# Changing a minibinder against a bacterial heavy metal transport/detoxification protein

The target is a bacterial heavy metal transport/detoxification protein, or possibly one domain of it.

Target sequence: MQTVTIIIKGMTCMGCVNSVKAVLKNLSGIAQVEVTLQPAQATIQYDSNNINIDQIEEAIVDAGFEVVN

Starting binder sequence: SERERELERRLRRAAEKESEEILKDAFEIAVMGLKEIGEDVSDYERRFRELAKKEDYEGIAEFLIKIVRLLMKSGDKEAEKYLKQILLMLREVQ

In silico complex, binder last:
Amino acid sequence: MQTVTIIIKGMTCMGCVNSVKAVLKNLSGIAQVEVTLQPAQATIQYDSNNINIDQIEEAIVDAGFEVVN
Amino acid sequence: SERERELERRLRRAAEKESEEILKDAFEIAVMGLKEIGEDVSDYERRFRELAKKEDYEGIAEFLIKIVRLLMKSGDKEAEKYLKQILLMLREVQ
Repeated sequence: MQTVTIIIKGMTCMGCVNSVKAVLKNLSGIAQVEVTLQPAQATIQYDSNNINIDQIEEAIVDAGFEVVN
Repeated sequence: SERERELERRLRRAAEKESEEILKDAFEIAVMGLKEIGEDVSDYERRFRELAKKEDYEGIAEFLIKIVRLLMKSGDKEAEKYLKQILLMLREVQ
């Protein structure tokens, strides 16, 4: 299990937070997801044998948000 | 387009269910898109407040549909991100 924190631009309301939570929780290999507005970020616990950071970030971008590296 | 029709259906469904919070969140995202294409958002915010005060949920949905159509017509790549966010949010709550 590994943990990553991804700063997310464009996430401005609770509807956005809930959307990001849902997108991330639907990915295989995700154990836990915490998404906040202040700061605008997601903290994800994941199985690195099943999913990598690039796939997590791609899911966020596909949802219409920007990730900061 | 299929996406446009889906957005319209889901916005109208939120209005039929009188889902004020869903409609407000959709509008907040739409405002970000309007800013990207250079629209004066203060007028849009005033019009939204007037509709919300009247609890005119059907009017809010039709107002949002017009905004969504404007964002789609713009072809603006940054505004496109906000259209995706609106659709995803509507799918998750419905």

Every structure and every shift in binding described here comes from prediction, not from measurement.

Round 1. Lys81Ala, in helix 5 of the binder, scores below the starting design. Alanine removes a positive charge and most of a long side chain, but neither version can be placed reliably on the target, so no lost contact can be named. The starting design remains the template, the best design so far, on which each new change is made.

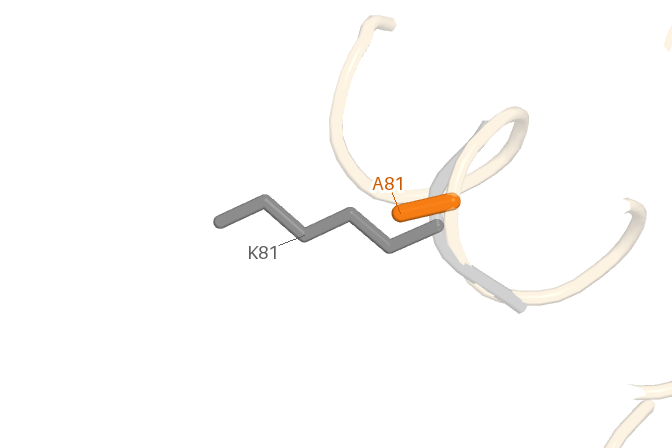
Lys81Ala is shown with the old binder laid onto the new pose, the old side chain gray and the new one orange; target residues are blue in close-ups, though none is near enough to appear here. Here and below, any dashes link polar atoms that lie close in one sampled model; the text follows the consensus of the predictions, so the two can differ.

Round 2. Met89Glu, also in helix 5, is predicted to be deleterious. A flexible hydrophobic side chain becomes an acid, which is generally costly to bury. With the binding geometry uncertain before and after, it is unclear whether that cost applies, and the methionine stays.

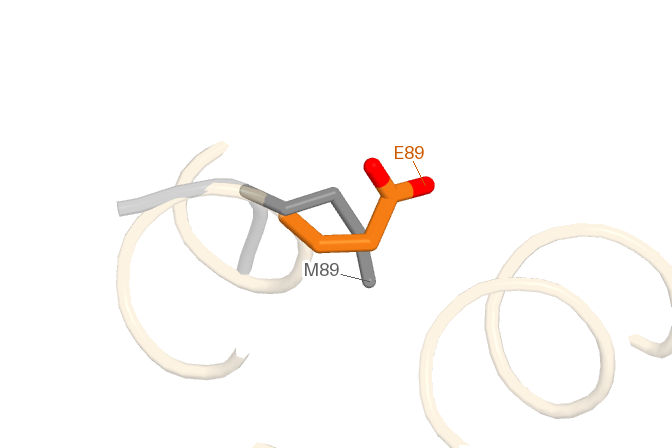
Met89Glu is shown with the old binder laid onto the new pose and no target residue close enough to draw.

Round 3. Glu28Pro in helix 2 is combined with Lys81Arg and Leu88Phe in helix 5, and predicted affinity falls. Proline tends to disrupt helices, which makes it a plausible suspect, while the other changes preserve a charge and enlarge a hydrophobic side chain. However, none is tested alone, and there is no dependable model of the complex to tell them apart.

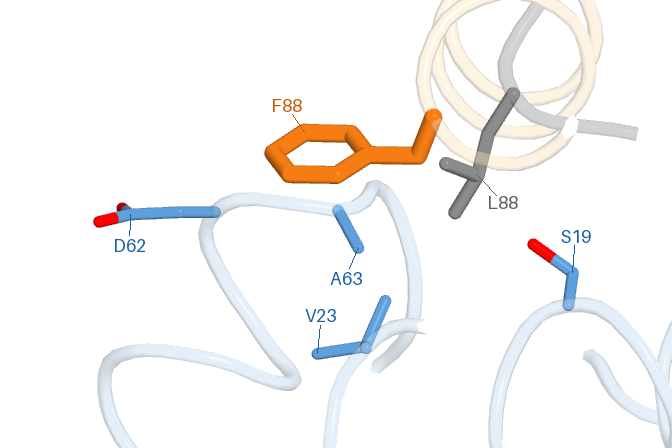
Leu88Phe is shown with target residues Ser19, Val23, Asp62 and Ala63.

Round 4. Glu28Tyr, Gln85Tyr and Glu92Tyr together give a design that is inferior by the score. Aromatic rings replace polar side chains on helices 2 and 5, offering more surface for packing, yet the binder still finds no clear position on the target. All three changes are dropped.

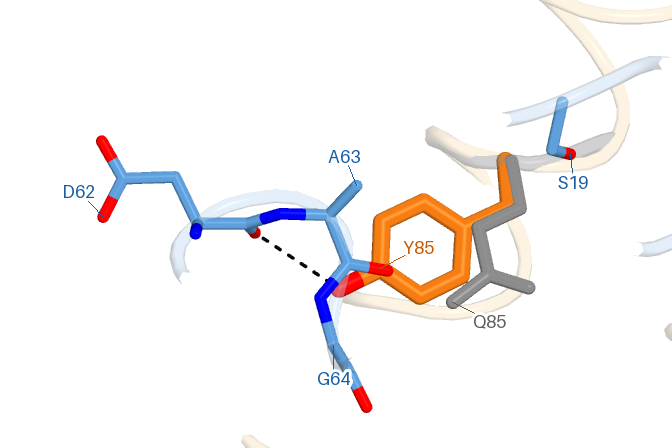
Gln85Tyr is shown near target residues Ser19, Asp62, Ala63 and Gly64, with the old binder laid onto the new pose.

Round 5. Glu78Asn, Gln85Met and Glu92Met, all in helix 5, leave predicted binding essentially unchanged. The set removes negative charge and adds flexible hydrophobic groups without settling how the binder sits. A tie could hide opposing effects, so it does not show that each change is harmless. The template is kept.

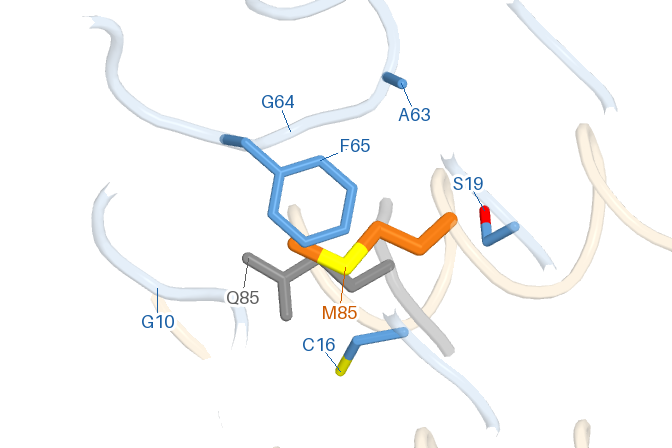
Gln85Met is shown with target residues Gly10, Cys16, Ser19, Ala63, Gly64 and Phe65.

Round 6. With Lys81His, predicted binding is reduced. Histidine puts a shorter, mostly uncharged ring at this helix 5 position. The placement of the binder is too uncertain for contacts to explain the result, and lysine is retained.

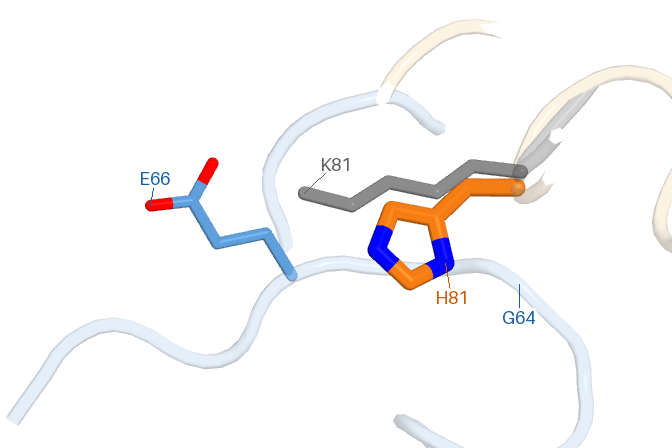
Lys81His is shown with target residues Gly64 and Glu66.

Round 7. Lys81Gln scores below the template. Glutamine keeps much of lysine's reach and is polar, but it carries no charge. There is still no trustworthy pose, although the losses with alanine, histidine and glutamine together suggest that the positive charge at binder position 81 is useful.

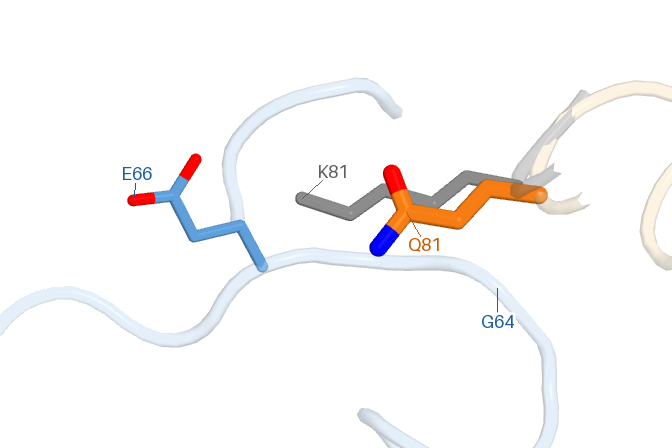
Lys81Gln is shown with target residues Gly64 and Glu66.

Round 8. Predicted affinity falls with Gln85Glu in helix 5. The side chain keeps nearly the same shape, but it gains a negative charge and loses the ability to donate hydrogen bonds. Either difference could matter, and the poorly defined complex cannot distinguish them. Glutamine stays.

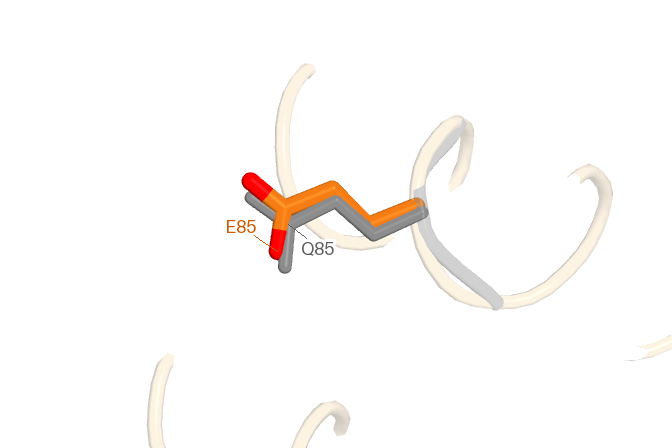
Gln85Glu is shown with the old binder laid onto the new pose and no target residue within drawing distance.

Round 9. Asp25Glu, in helix 2, is inferior to the template by the score. The charge is preserved, and the side chain grows by one methylene group. Neither design docks convincingly, so the loss has no structural explanation, and the change is discarded.

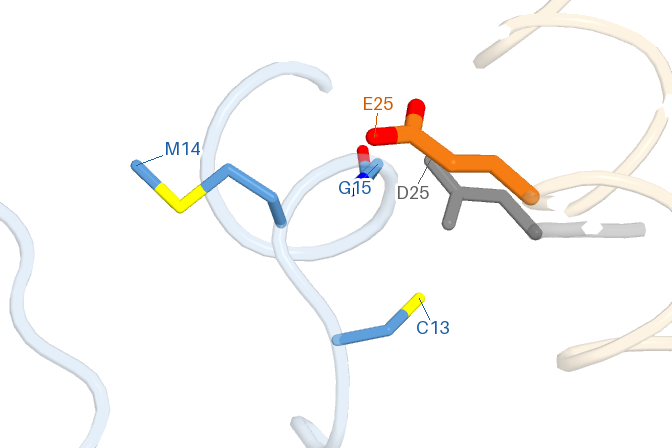
Asp25Glu is shown with target residues Cys13, Met14 and Gly15.

Round 10. Asp25Ile is predicted to be deleterious. The same helix 2 position now carries a branched hydrocarbon with no charge or hydrogen-bonding group, and the binder's placement remains unresolved. Aspartate stays, having outscored both a longer acid and a hydrophobic residue.

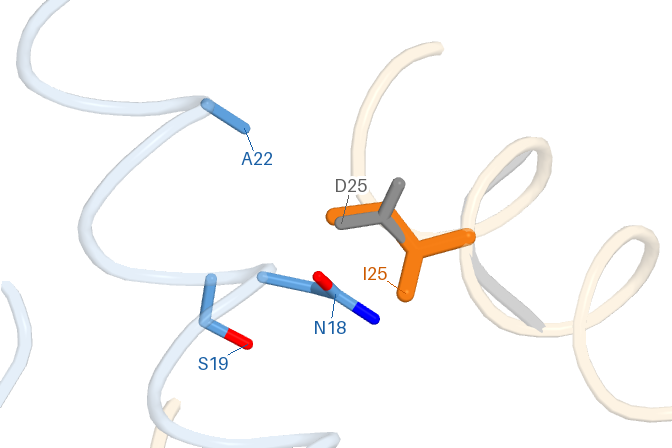
Asp25Ile is shown near target residues Asn18, Ser19 and Ala22, with the old binder laid onto the new pose.

Round 11. With Met89Leu in helix 5, predicted affinity rises. The methionine version has no reliable pose, whereas this one does, with Leu89 resting against Asn18 and Ser19 on a helix of the target. Leucine is hydrophobic like methionine but branched and less flexible, so it may present a better-defined shape to that surface. A need for nonpolar packing would also fit the loss with glutamate in round 2. This design becomes the template.

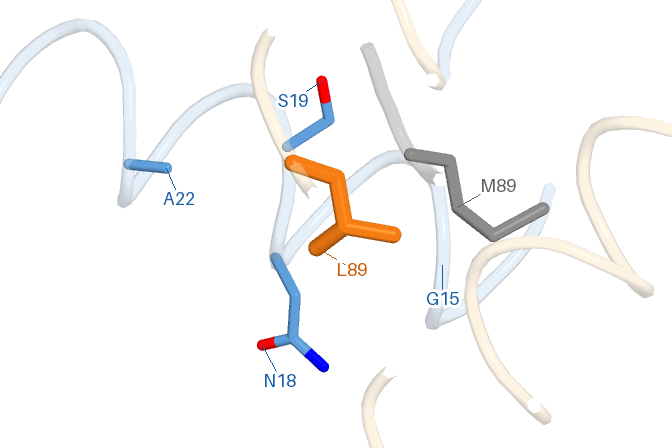
Met89Leu is shown with target residues Gly15, Asn18, Ser19 and Ala22.

Round 12. Leu88Tyr, at the neighboring position in helix 5, scores far above the template. Leucine lies against the target's Val23 and Ala63, and tyrosine keeps the same partners, while the binder's Lys84 comes into contact with the target's Gly64. The broad ring probably covers this hydrophobic patch more fully and helps seat the helix, although such similar contacts only partly explain so large a gain. Phenylalanine at this position in round 3 is not a fair comparison, because it came with other changes and a different template. Tyr88 is carried forward.

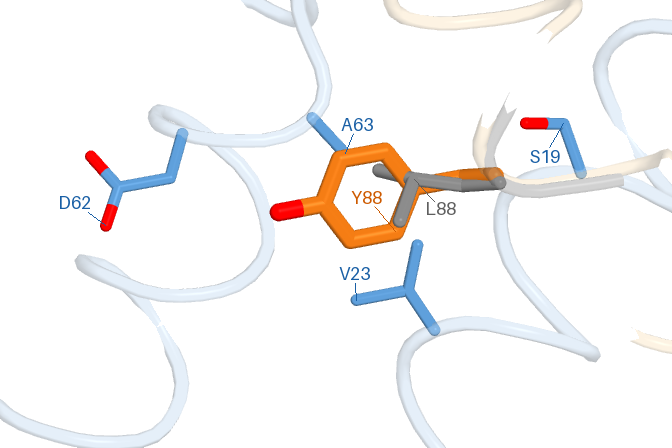
Leu88Tyr is shown with target residues Ser19, Val23, Asp62 and Ala63.

Round 13. Ser19Tyr in a binder loop, together with Tyr82Arg and Glu92Ser in helix 5, greatly improves predicted binding. Binder position 19 makes no lasting contact with the target in either form. Tyr82 makes none either, but Arg82 hydrogen bonds to Thr12 and to the backbone of Gly10 in a target loop. Glu92 lies against the target's Ala22, which the smaller Ser92 only grazes. Elsewhere, the binder's Lys81 gains a salt bridge to the target's Glu66, in keeping with the earlier preference for lysine. Arginine, long and rich in hydrogen bond donors, suits an exposed loop, but no variant isolates it, so the credit belongs to the set. All three changes enter the template.

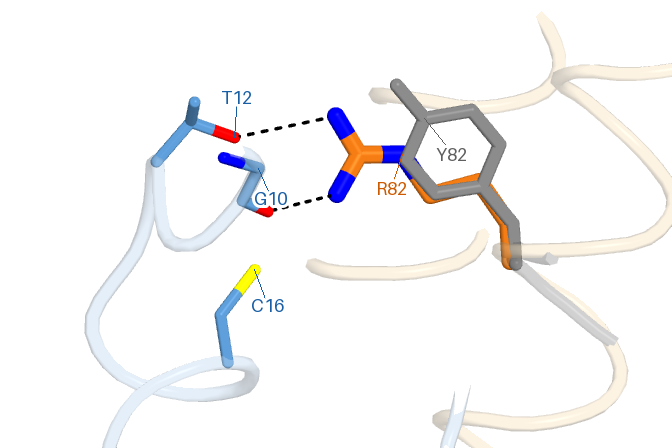
Tyr82Arg is shown with target residues Gly10, Thr12 and Cys16.

Round 14. Predicted affinity falls sharply with Ile29Lys in helix 2. Isoleucine nestles against the target's Gly15 and Cys16, whereas with lysine the binder can no longer be placed with confidence. Glycine has no side chain, so a partner can approach the target helix very closely here. The likely problem is that such a snug site leaves a charged amine without water or a compensating acid. Ile29 is retained.

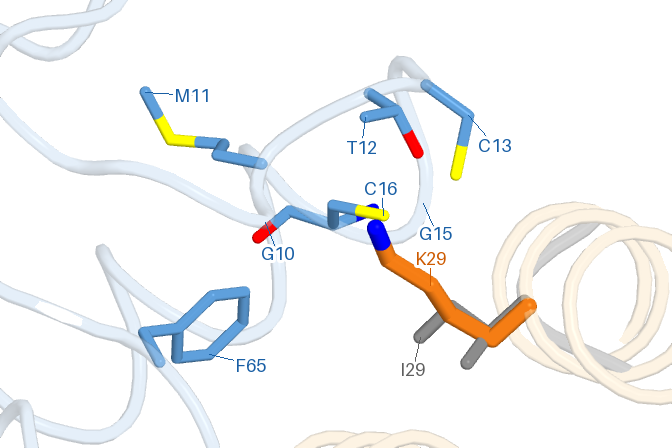
Ile29Lys is shown with the variant laid onto the earlier design's pose, among target residues including Cys13, Gly15, Cys16 and Phe65.

Round 15. Ile29Val is predicted to be neutral. Valine preserves the packing against the target's Gly15 and Cys16, and the binder's Tyr88 picks up a hydrogen bond to the target's Asp62, with no net benefit. Alongside the lysine result, this suggests that the position needs hydrophobic character but can spare a carbon. The template keeps isoleucine.

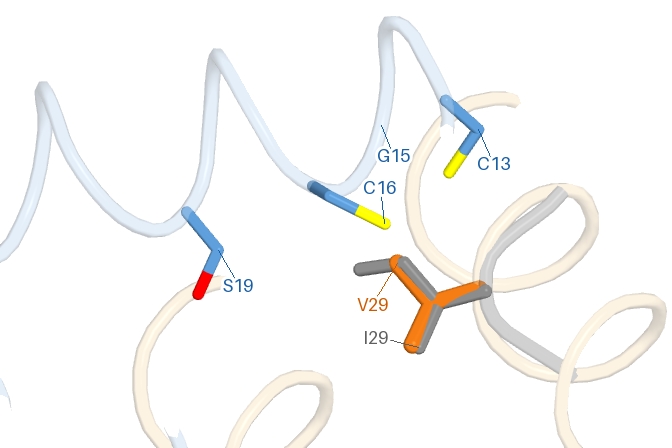
Ile29Val is shown with target residues Cys13, Gly15, Cys16 and Ser19.

Round 16. Lys84Leu, in helix 5, scores about level with the template. Both side chains lean on Gly64 in a target loop, so the contact probably relies on the hydrocarbon part of lysine, which leucine can replace. Unlike the charge on the binder's Lys81, this one appears dispensable. With nothing gained, Lys84 stays.

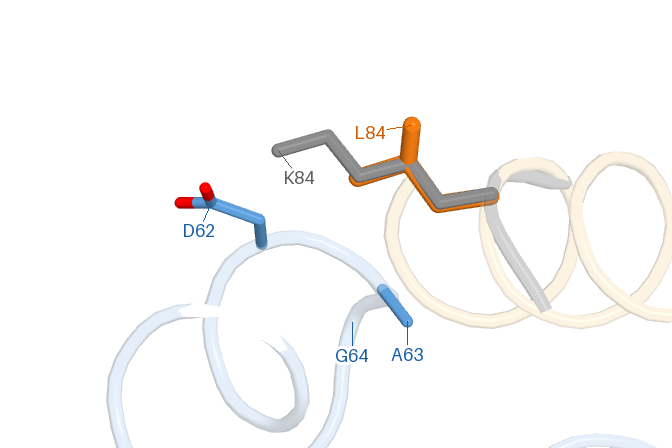
Lys84Leu is shown with target residues Asp62, Ala63 and Gly64.

Round 17. Tyr88Leu restores the original helix 5 residue, and predicted binding is reduced. Leucine still meets the target's Val23 and Ala63 but, unlike tyrosine, does not reach Asp62. The effects spread along the binder: Arg82 loses its hydrogen bond to target Thr12, Lys84 leaves target Gly64, and Gln85 loses its main-chain hydrogen bond with target Ala63. New contacts, a hydrogen bond from Lys84 to the backbone of target Asp62 and packing of Ser92 against target Ala22, do not make up the difference. The ring thus seems to help position the whole helix, and Tyr88 is kept.

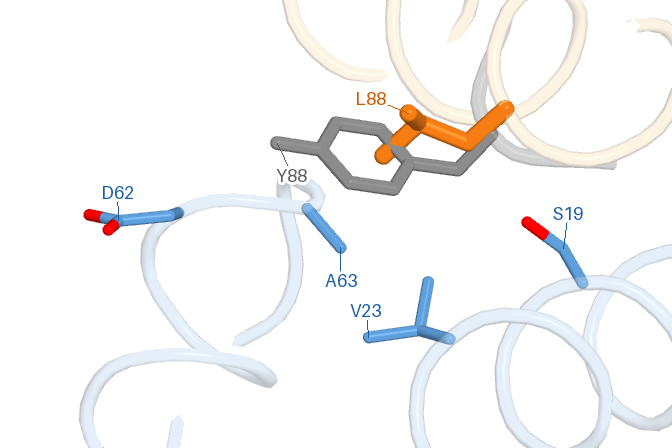
Tyr88Leu is shown with target residues Ser19, Val23, Asp62 and Ala63.

Round 18. Asp25Glu, now made in helix 2 of the current template, is predicted to be deleterious. Aspartate sits against the target's Gly15 and Asn18 and hydrogen bonds to the latter. Glutamate keeps that bond, but its packing shifts to the target's Met14 and Gly15. The binder's Met32 gains contact with target Cys16, while Arg82 loses its bond to target Thr12 and Tyr88 draws away from target Asp62. The extra length may nudge the binder out of its preferred seating, which would also fit round 9. Aspartate stays.

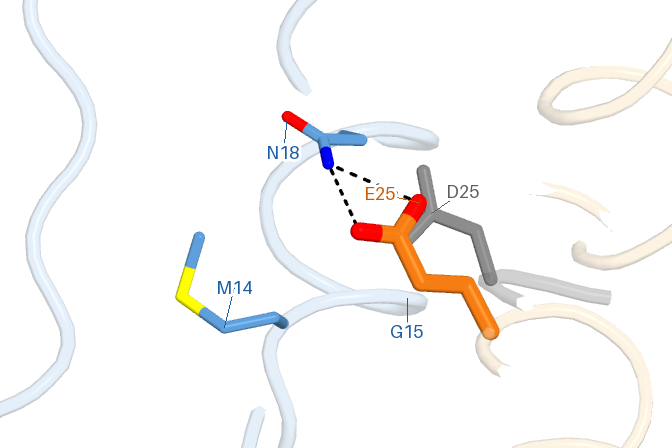
Asp25Glu is shown with target residues Met14, Gly15 and Asn18.

The best design overall is the one from round 13, which carries Ser19Tyr, Tyr82Arg, Leu88Tyr, Met89Leu and Glu92Ser. It scores far above the starting design, and its interface is predicted with confidence.

Final binder sequence: SERERELERRLRRAAEKEYEEILKDAFEIAVMGLKEIGEDVSDYERRFRELAKKEDYEGIAEFLIKIVRLLMKSGDKEAEKRLKQILYLLRSVQ

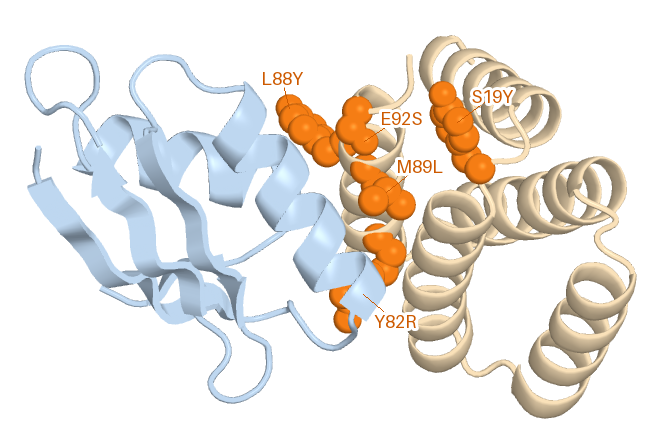
The whole final complex is shown with the target pale blue, the binder pale orange and the side chains that differ from the start as orange spheres.

The predictions favor a binder that meets this target with helices 2 and 5. On helix 2, they favor a short acid at position 25, hydrogen bonded to target Asn18, and a branched hydrophobic residue, isoleucine or valine, at position 29 against target Gly15 and Cys16. Between them, Glu28 touches target Cys13 and hydrogen bonds to the backbone of target Gly15, though it is never changed alone.

On helix 5, the best-supported choices are leucine at position 89, against target Asn18 and Ser19, and tyrosine at 88, across target Val23, Asp62 and Ala63. Glutamine suits position 85, where its backbone hydrogen bonds to target Ser19 and Ala63, its side chain bonds to the backbone of target Gly64, and it rests against that glycine and Phe65. Lysine at 81 supplies a positive partner for target Glu66. Arginine at 82 reaches target Gly10 and Thr12, although its predicted benefit is seen only together with the changes at binder positions 19 and 92. Position 84 accepts either lysine or leucine.

The predictions argue most strongly against lysine at binder position 29. They also disfavor a longer acid or isoleucine at 25 and a return to leucine at 88. On the weaker evidence of designs with uncertain poses, they advise against removing the charge at 81 or placing an acid at 85 or 89.